Client: The target is toxin RelE3 from Methanocaldococcus jannaschii: MKVLFAKTFVKDLKHVPGHIRKRIKLIIEECQNSNSLNDLKLDIKKIKGYHNYYRIRVGNYRIGIEVNGDTIIFRRVLHRKSIYDYFP

My starting antibody Fv, with heavy (HC) and light (LC) chains each numbered sequentially, is: VH: QLQLQESGPGLVKPSETLTLTCTVSGGSISNDEELWVWIRQPPGKGLEWIGHIYDDGDADYNPSLKSRVTVSVDTSKNQFSLKLNSVAATDTALYYCARINNEGGRERMDIWGQGTLVTVSS VL: QSALTQPASVSGSPGQSITISCTGTSSDVESFLFFSWYQQHPGKAPELMIYKNSNRPSGVSDRFSGSKSGNTASLTISGLQAEDEADYYCSSKLNDSTYVFGGGTKLTVL

Predicted starting complex, target first:
Amino acid sequence: MKVLFAKTFVKDLKHVPGHIRKRIKLIIEECQNSNSLNDLKLDIKKIKGYHNYYRIRVGNYRIGIEVNGDTIIFRRVLHRKSIYDYFP
Amino acid sequence: QLQLQESGPGLVKPSETLTLTCTVSGGSISNDEELWVWIRQPPGKGLEWIGHIYDDGDADYNPSLKSRVTVSVDTSKNQFSLKLNSVAATDTALYYCARINNEGGRERMDIWGQGTLVTVSS
Amino acid sequence: QSALTQPASVSGSPGQSITISCTGTSSDVESFLFFSWYQQHPGKAPELMIYKNSNRPSGVSDRFSGSKSGNTASLTISGLQAEDEADYYCSSKLNDSTYVFGGGTKLTVL
């Protein structure tokens, strides 16, 4: 799948612990190497009330993604306490 | 169907420690997108959020109570608890436990216990 | 002295619409991200009426609607009925992951 990054995602990464950033790198690589969300071995859930927004769980962090066809846009990465205040 | 039941003493003496337990039934304390909440309401007054806790013990507290309050969770007993130190007459209230459901970004405090009255008196 | 201010009471006649306001302190509007509303009948636990500013839980009448403008949330009840007589509380999640309730509003149906 094609992977894109929002500016806010890159900004959010500055506040993410290093061990979580390493796991996020692996997740990005897995998304790049897969043909669809259904092929991913990730803890992915759809955001209720939205058609194309999902979250990926990484420990106590959440990655907000938008999926358009074969493109995944990484929008946010925030602590589980905060992610749903700002994403989507 | 998920239900919450508060338990603990109805009467506590000033300067002592109040301990309350909330028992969860019809579900489990295991989902990391749910928060388990303590709220109180003094007689004839409004609601006050005390604090909440995740399944892993991570907690947040009302700043005005933080020095006296501890919330804890025991997933093996499917229970969470409130400990309030050094109680005074102003701690007399109806105490509720509740659940916040954040799954899928919902952020709903949708399940409440019936409440338990605690009186602080000599 | 809640960070959320509500009127102490409001009243209306059956069939009217009424609005209850909830205003955050003006010092930091960004602290009040999302508002919720609760109905409490005497002797009963609060019941969630509105979450995340404007969403109704399943089973809540569409006579209840919520909105937000700046740091003020509003609960509107249309077609007022006798059973709507209750106390109403707003709440907000703050950006430090804590919560706050308003002081409450007593609705009287005359």
């Amino acid at each position: 799948m094609k992977v894109l990054f929002a500016k806010t995602f890159v900004k959010d990464l500055k506040h993410v612990p290093g061990h979580i950033r390493k796991r996020i790198k692996l997740i990005i690589e897995e998304c790049q190497n897969s043909n669809s969300l259904n092929d991913l071995k990730l803890d992915i859930k759809k955001i209720k009330g939205y058609h194309n927004y999902y979250r990926i769980r990484v420990g106590n962090y959440r990655i907000g993604i938008e999926v358009n066809g074969d493109t995944i846009i990484f929008r946010r990465v925030l602590h589980r306490k905060s992610i749903y205040d700002y994403f989507p | 169907q998920l239900q919450l039941q508060e338990s603990g003493p109805g009467l506590v003496k000033p300067s002592e420690t109040l301990t309350l337990t909330c028992t969860v039934s019809g579900g489990s304390i295991s989902n990391d997108e749910e928060l388990w909440v303590w709220i109180r309401q003094p007689p004839g007054k409004g609601l006050e959020w005390i604090g909440h806790i995740y399944d892993d013990g991570d907690a947040d507290y009302n700043p005005s109570l933080k020095s006296r309050v501890t919330v804890s969770v025991d997933t093996s007993k499917n229970q969470f608890s409130l400990k309030l130190n050094s109680v005074a007459a102003t701690d007399t209230a109806l105490y509720y436990c509740a659940r916040i459901n954040n799954e899928g970004g919902r952020e709903r405090m949708d399940i409440w216990g019936q409440g338990t009255l605690v009186t602080v008196s000599s | 002295q809640s960070a959320l201010t509500q009127p102490a009471s409001v009243s209306g006649s059956p069939g009217q619409s009424i609005t209850i306001s909830c205003t955050g302190t003006s010092s930091d509007v960004e602290s009040f991200l999302f508002f919720s509303w609760y109905q409490q009948h005497p002797g009963k636990a609060p019941e969630l009426m509105i979450y995340k500013n404007s969403n109704r839980p399943s089973g809540v009448s569409d006579r209840f609607s919520g909105s937000k403008s700046g740091n003020t949330a509003s609960l509107t009840i249309s077609g007022l009925q006798a059973e709507d007589e209750a106390d109403y509380y707003c709440s907000s999640k703050l950006n430090d992951s804590t919560y706050v309730f308003g002081g409450g509003t007593k609705l009287t149906v005359l």

Consultant: All structures and binding effects here are computed rather than measured.

Client: True or false: HC N102L+R106G would cost the binder some binding.

Consultant: True, binding is predicted to drop. HC Leu102 rests against target Tyr84, and HC Gly106 trades an arginine beside target Lys48 for a backbone hydrogen bond to target Asp85. But the binder shifts, losing salt bridges to target Arg62 and Arg80, which may outweigh those gains. The start remains our reference.

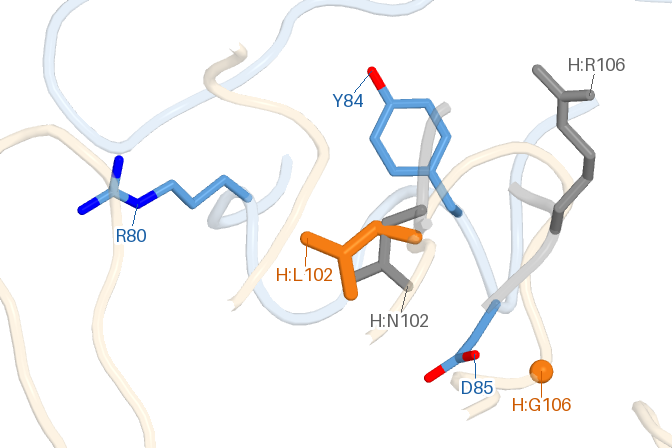
HC N102L+R106G near target Arg80, Tyr84 and Asp85, with old side chains gray, new ones orange and target residues blue. Only one of the repeated predictions is pictured each time, with dashes for its possible hydrogen bonds; the text follows the consensus of the predictions, so the two can differ.

Client: Does HC D55Y+N102L with LC L33I leave binding better or worse than the reference?

Consultant: Neither; predicted binding looks about equal. HC Asp55's salt bridge to target Arg80 goes, while HC Leu102 meets target Tyr84 and LC Ile33 reaches target Tyr86. Other HC aspartates take up that arginine, perhaps compensating.

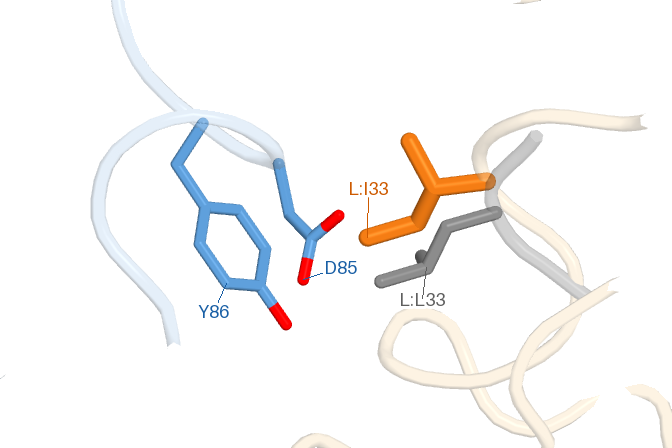
LC L33I beside target Asp85 and Tyr86.

Client: Can I order LC F34H+N55K without worrying about losing binding?

Consultant: Yes, binding is expected to improve, and this becomes the reference. LC His34 sits against target Asp85, which the phenylalanine only grazed, while LC position 55 makes no lasting contact either way. A polar ring may suit the carboxylate, but this trial cannot separate the swaps.

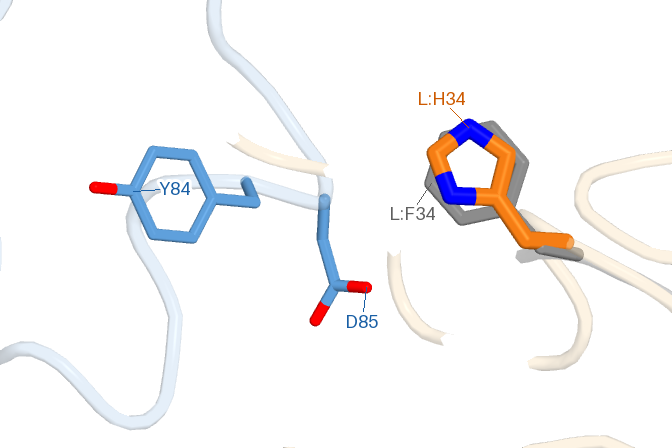
LC F34H beside target Tyr84 and Asp85.

Client: How would you characterise the impact of HC E107R on the bound state?

Consultant: It is slightly stabilised in the model, so the swap is kept. HC Glu107 touched target Tyr84 but put a negative charge near target Asp85. The arginine has no steady partner, so relief of repulsion is the likely benefit.

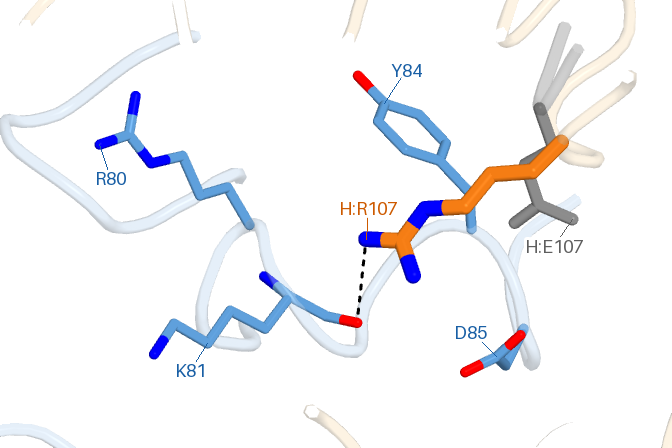
HC E107R with target Arg80, Lys81, Tyr84 and Asp85.

Client: Is binding preserved, improved or reduced following HC D55Y+N102L+R106G?

Consultant: Reduced, by prediction. All three new residues only skim the target, at positions that had little or no contact before. Elsewhere, HC Asp60's salt bridge to target Lys81 disappears while others form, so the cause is unclear.

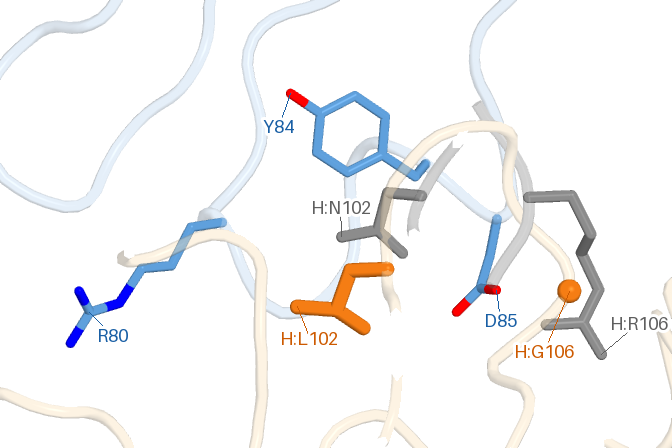
HC N102L+R106G near target Arg80, Tyr84 and Asp85.

Client: Would LC L33I alone hurt the binder's grip?

Consultant: No, predicted binding holds steady. The leucine lies against target Tyr86, and isoleucine adds target Asp85, but LC His34 loses its hydrogen bond to that aspartate's backbone. It looks like an even exchange, and the reference stands.

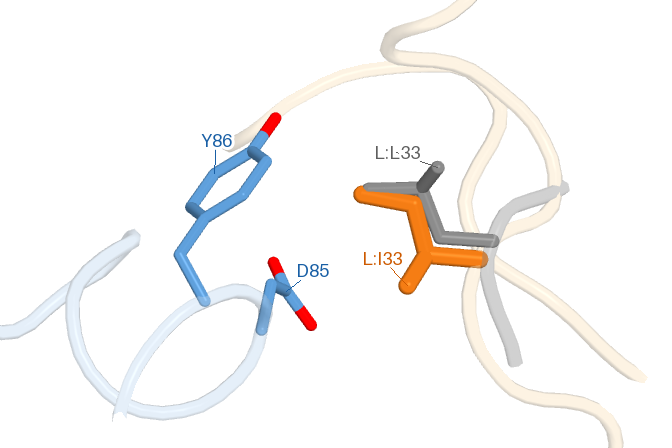
LC L33I with target Asp85 and Tyr86.

Client: True or false: HC D56Y would cost some binding.

Consultant: True, and the predicted loss is large. HC Asp56 forms a salt bridge with target Arg80, which a bulky, neutral tyrosine cannot replace. The variant cannot be placed reliably on the target, suggesting that this charge pair is an anchor.

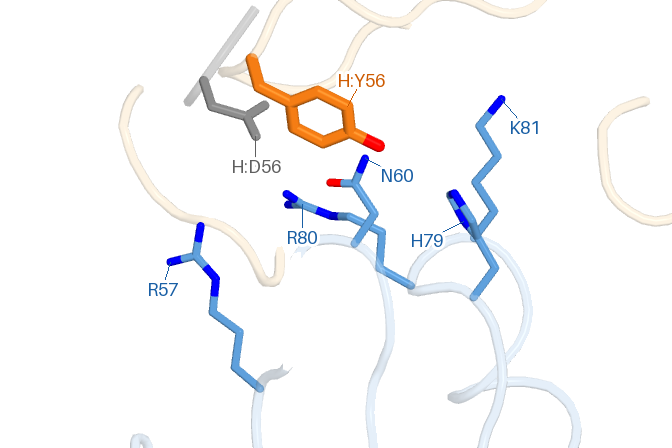
HC D56Y with target Arg57, Asn60, Arg80 and Lys81.

Client: Tell me whether HC I100L with LC E30G+H34F binds better or worse than the reference.

Consultant: Neither; the computed result is about level. HC position 100 stays out of contact. The LC swaps remove hydrogen bonds to target Tyr86 and Asp85, though the phenylalanine still leans on the latter. A new salt bridge from HC Asp56 to target Arg57 may compensate.

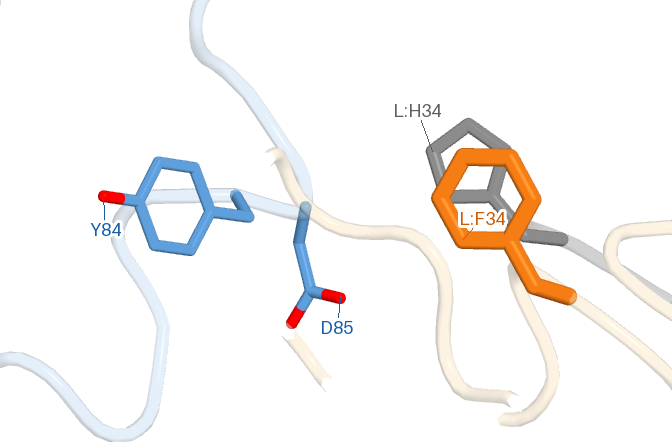
LC H34F beside target Tyr84 and Asp85.

Client: Can I order HC N102R with LC E30G+H34F without sacrificing binding?

Consultant: Yes, it is expected to hold, though the reference stays. The same two LC hydrogen bonds go. HC Arg102 bonds to target Arg80's backbone and lies against target Tyr84, which the asparagine hardly reached, possibly balancing the loss.

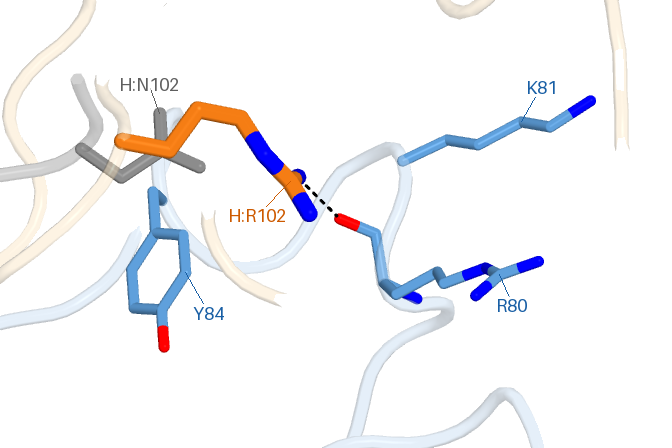
HC N102R with target Arg80, Lys81 and Tyr84.

Client: What does HC N102L with LC L33I+D96P do to the bound state?

Consultant: The modelled complex is stabilised, and all three swaps join the reference. HC Leu102 brings a nonpolar surface against target Tyr84, and LC Ile33 adds target Asp85 to its Tyr86 contact. LC Pro96, like the aspartate, only brushes target Lys81 and Ser82, though it may stiffen its loop. LC L33I was neutral alone, so the gain probably needs at least one other swap.

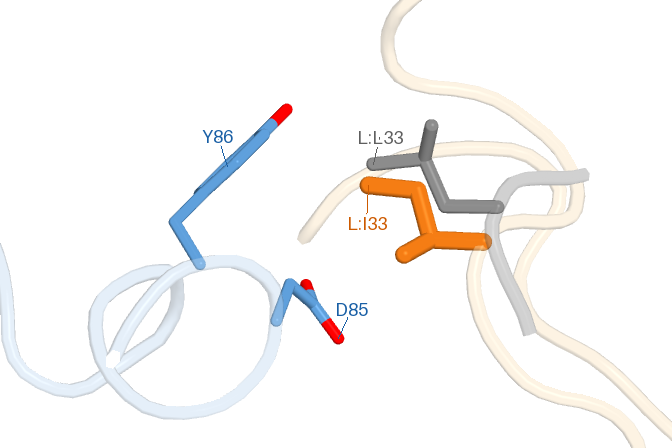
LC L33I next to target Asp85 and Tyr86.

Client: Is binding preserved, improved or reduced after HC A59P+R106G with LC E30G?

Consultant: Improved in the prediction, making this the reference. HC Gly106 removes a positive charge beside target Lys48, plausibly easing repulsion. HC position 59 remains out of contact, and LC position 30 still just grazes target Tyr86. Elsewhere, HC Asn31 and Asp32 engage target Lys45. HC R106G also appeared in two losing combinations, so its value may depend on context.

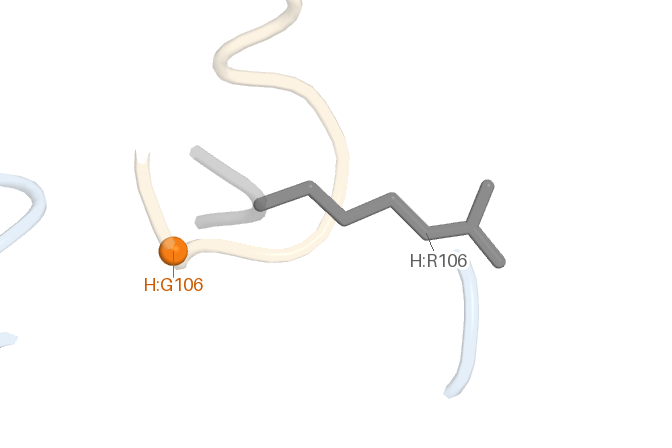
HC R106G, with the old binder overlaid on the new pose and no target residue near enough to draw.

Client: Would HC D32E+E34A+I100L hurt the grip?

Consultant: Yes, predicted binding weakens sharply. HC Asp32 pairs with target Lys45, Arg55, Arg57 and Arg62. The longer glutamate keeps only target Arg55 and Arg57 and approaches the negative target Asp43. HC positions 34 and 100 have no steady contact before or after, so I suspect HC D32E, though indirect effects remain possible.

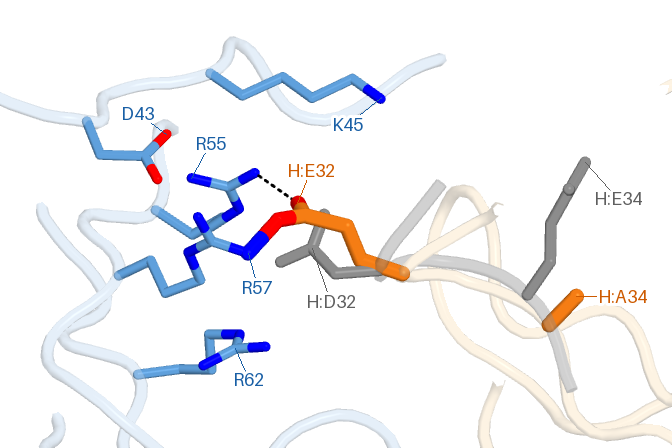
HC D32E+E34A with target Asp43, Lys45, Arg55, Arg57 and Arg62.

Client: True or false: HC D60E with LC G30W+S97Y would cost some binding.

Consultant: True, heavily, and no dependable bound arrangement is predicted. In the reference, HC Asp60 pairs with target Lys81, LC Ser97 brushes that lysine, and LC Gly30 brushes target Tyr86. Each swap adds bulk, so crowding or a displaced salt bridge could be responsible.

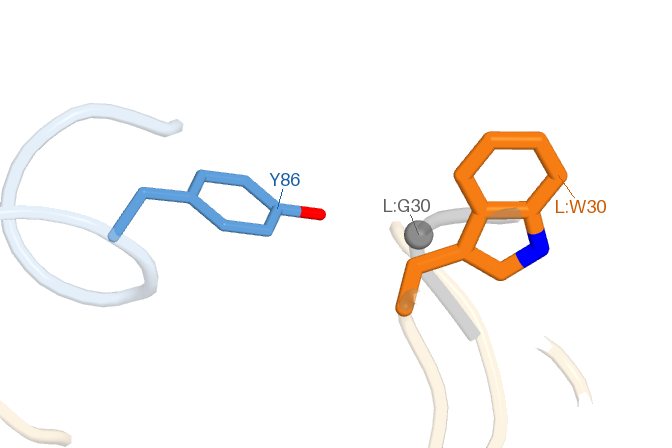
LC G30W with target Tyr86.

Client: Does HC E33W+Y54N with LC P96D leave binding better or worse?

Consultant: Far worse in the model, with no trustworthy placement. HC Glu33 had paired with target Arg55 and hydrogen-bonded to target Tyr84. HC Tyr54 lay against target Arg80 and Lys81, and LC Pro96 against that lysine. Losing any of these could matter.

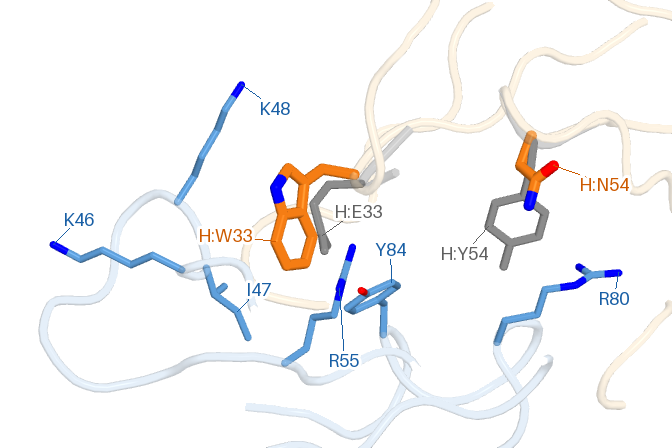
HC E33W+Y54N with target Lys48, Arg55, Arg80 and Tyr84, the old binder overlaid on the new pose.

Client: Can I order HC E103Q+R107W with LC G30M without worrying?

Consultant: No, binding is expected to drop. HC Gln103 still touches target Lys48 but lacks the complementary charge. HC Trp107 and LC Met30 make only glancing contact, like their predecessors. Lost attraction and poorly buried nonpolar bulk are both plausible causes.

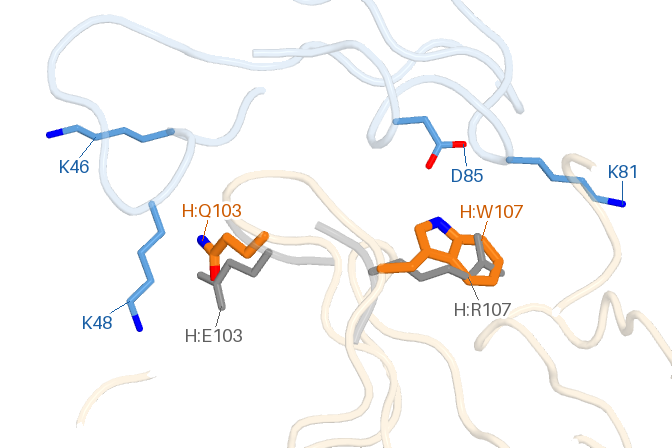
HC E103Q+R107W with target Lys46, Lys48, Lys81 and Asp85.

Client: How would you characterise the effect of HC E33D on the bound state?

Consultant: It is essentially unaltered in the prediction. The shorter acid keeps target Arg55 and Tyr84 and picks up target Lys45, which HC Asn31 and Asp32 release. The charge pairs seem simply to be redistributed.

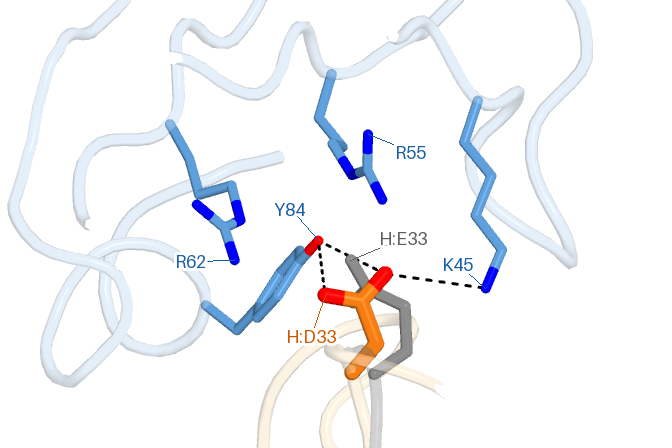
HC E33D with target Lys45, Arg55, Arg62 and Tyr84.

Client: Is binding preserved, improved or reduced following HC G106L?

Consultant: Reduced, as modelled. Neither residue holds a target contact, so direct contacts don't explain it. HC Asn31 loses its hydrogen bond to target Lys45, and glycine may permit a loop shape that leucine resists.

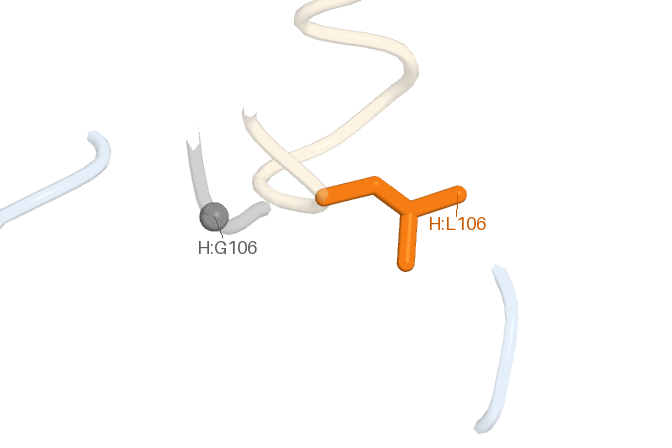
HC G106L, with the old binder overlaid on the new pose and no target residue within drawing range.

Client: Would HC D55Y with LC S31A hurt the grip?

Consultant: No, computed binding stays level. HC Tyr55 hydrogen-bonds to target Arg57 where the aspartate had no steady partner, and LC position 31 stays out of contact. The added bond brings no evident gain, so the reference stands.

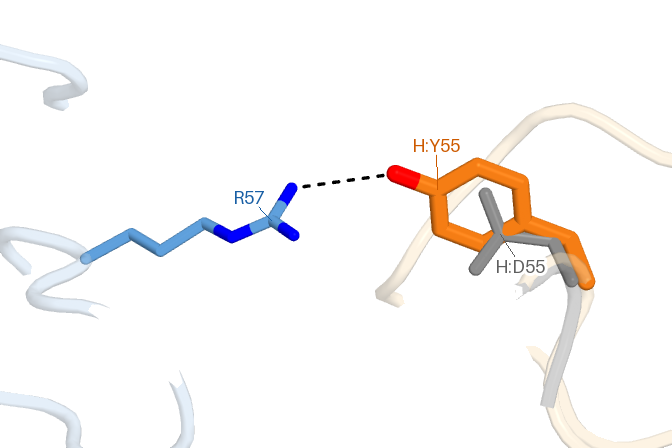
HC D55Y beside target Arg57.

Client: True or false: LC I33K would cost some binding.

Consultant: False; binding is predicted to be retained. Lysine lies against target Asp85 and Tyr86 as isoleucine does, without forming a salt bridge. Its hydrocarbon stem probably does the same job.

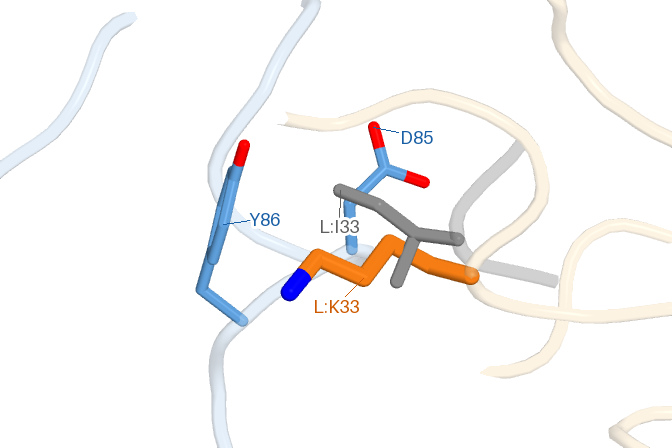
LC I33K beside target Asp85 and Tyr86.

Client: Which design comes out best overall?

Consultant: The one carrying HC A59P+N102L+R106G+E107R and LC E30G+L33I+F34H+N55K+D96P. It is predicted to bind far better than the start, with moderate confidence in its interface. Its sequence is: VH: QLQLQESGPGLVKPSETLTLTCTVSGGSISNDEELWVWIRQPPGKGLEWIGHIYDDGDPDYNPSLKSRVTVSVDTSKNQFSLKLNSVAATDTALYYCARINLEGGGRRMDIWGQGTLVTVSS VL: QSALTQPASVSGSPGQSITISCTGTSSDVGSFIHFSWYQQHPGKAPELMIYKNSKRPSGVSDRFSGSKSGNTASLTISGLQAEDEADYYCSSKLNPSTYVFGGGTKLTVL

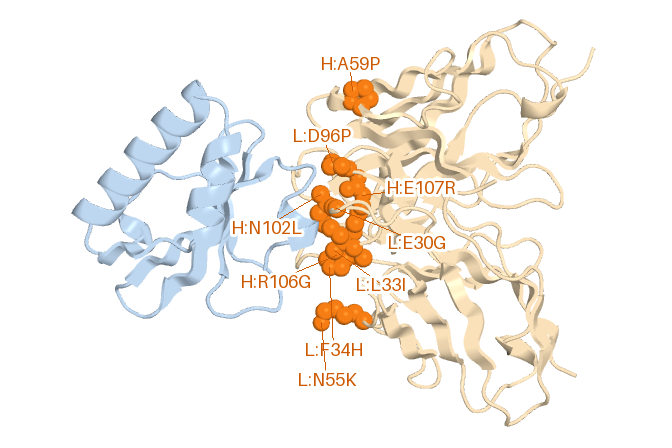
The final complex, with the target pale blue, the binder pale orange and side chains that differ from the start as orange spheres.

Client: What does this target want from a binder?

Consultant: The predictions favor well-placed acids facing its basic surface. That means aspartate at HC 32 for target Lys45, Arg55, Arg57 and Arg62, and either acid at HC 33 for target Arg55 and Tyr84. HC Asp56, Asp58 and Asp60 hold target Arg80 and Lys81, with HC Tyr54 packed alongside, while HC Glu103 meets target Lys48.

Around target Tyr84, Asp85 and Tyr86, they favor packing from HC Leu102, LC His34 and a side chain with some hydrocarbon length at LC 33, plus LC Lys93's salt bridge. Glycine is preferred to leucine at HC 106.

They argue against an acid near target Asp85 and against tyrosine at HC 56. Less certainly, since those swaps came in groups, they disfavor lengthening HC Asp32 or Asp60, removing the charge at HC 33 or 103, and adding large aromatics at the rim.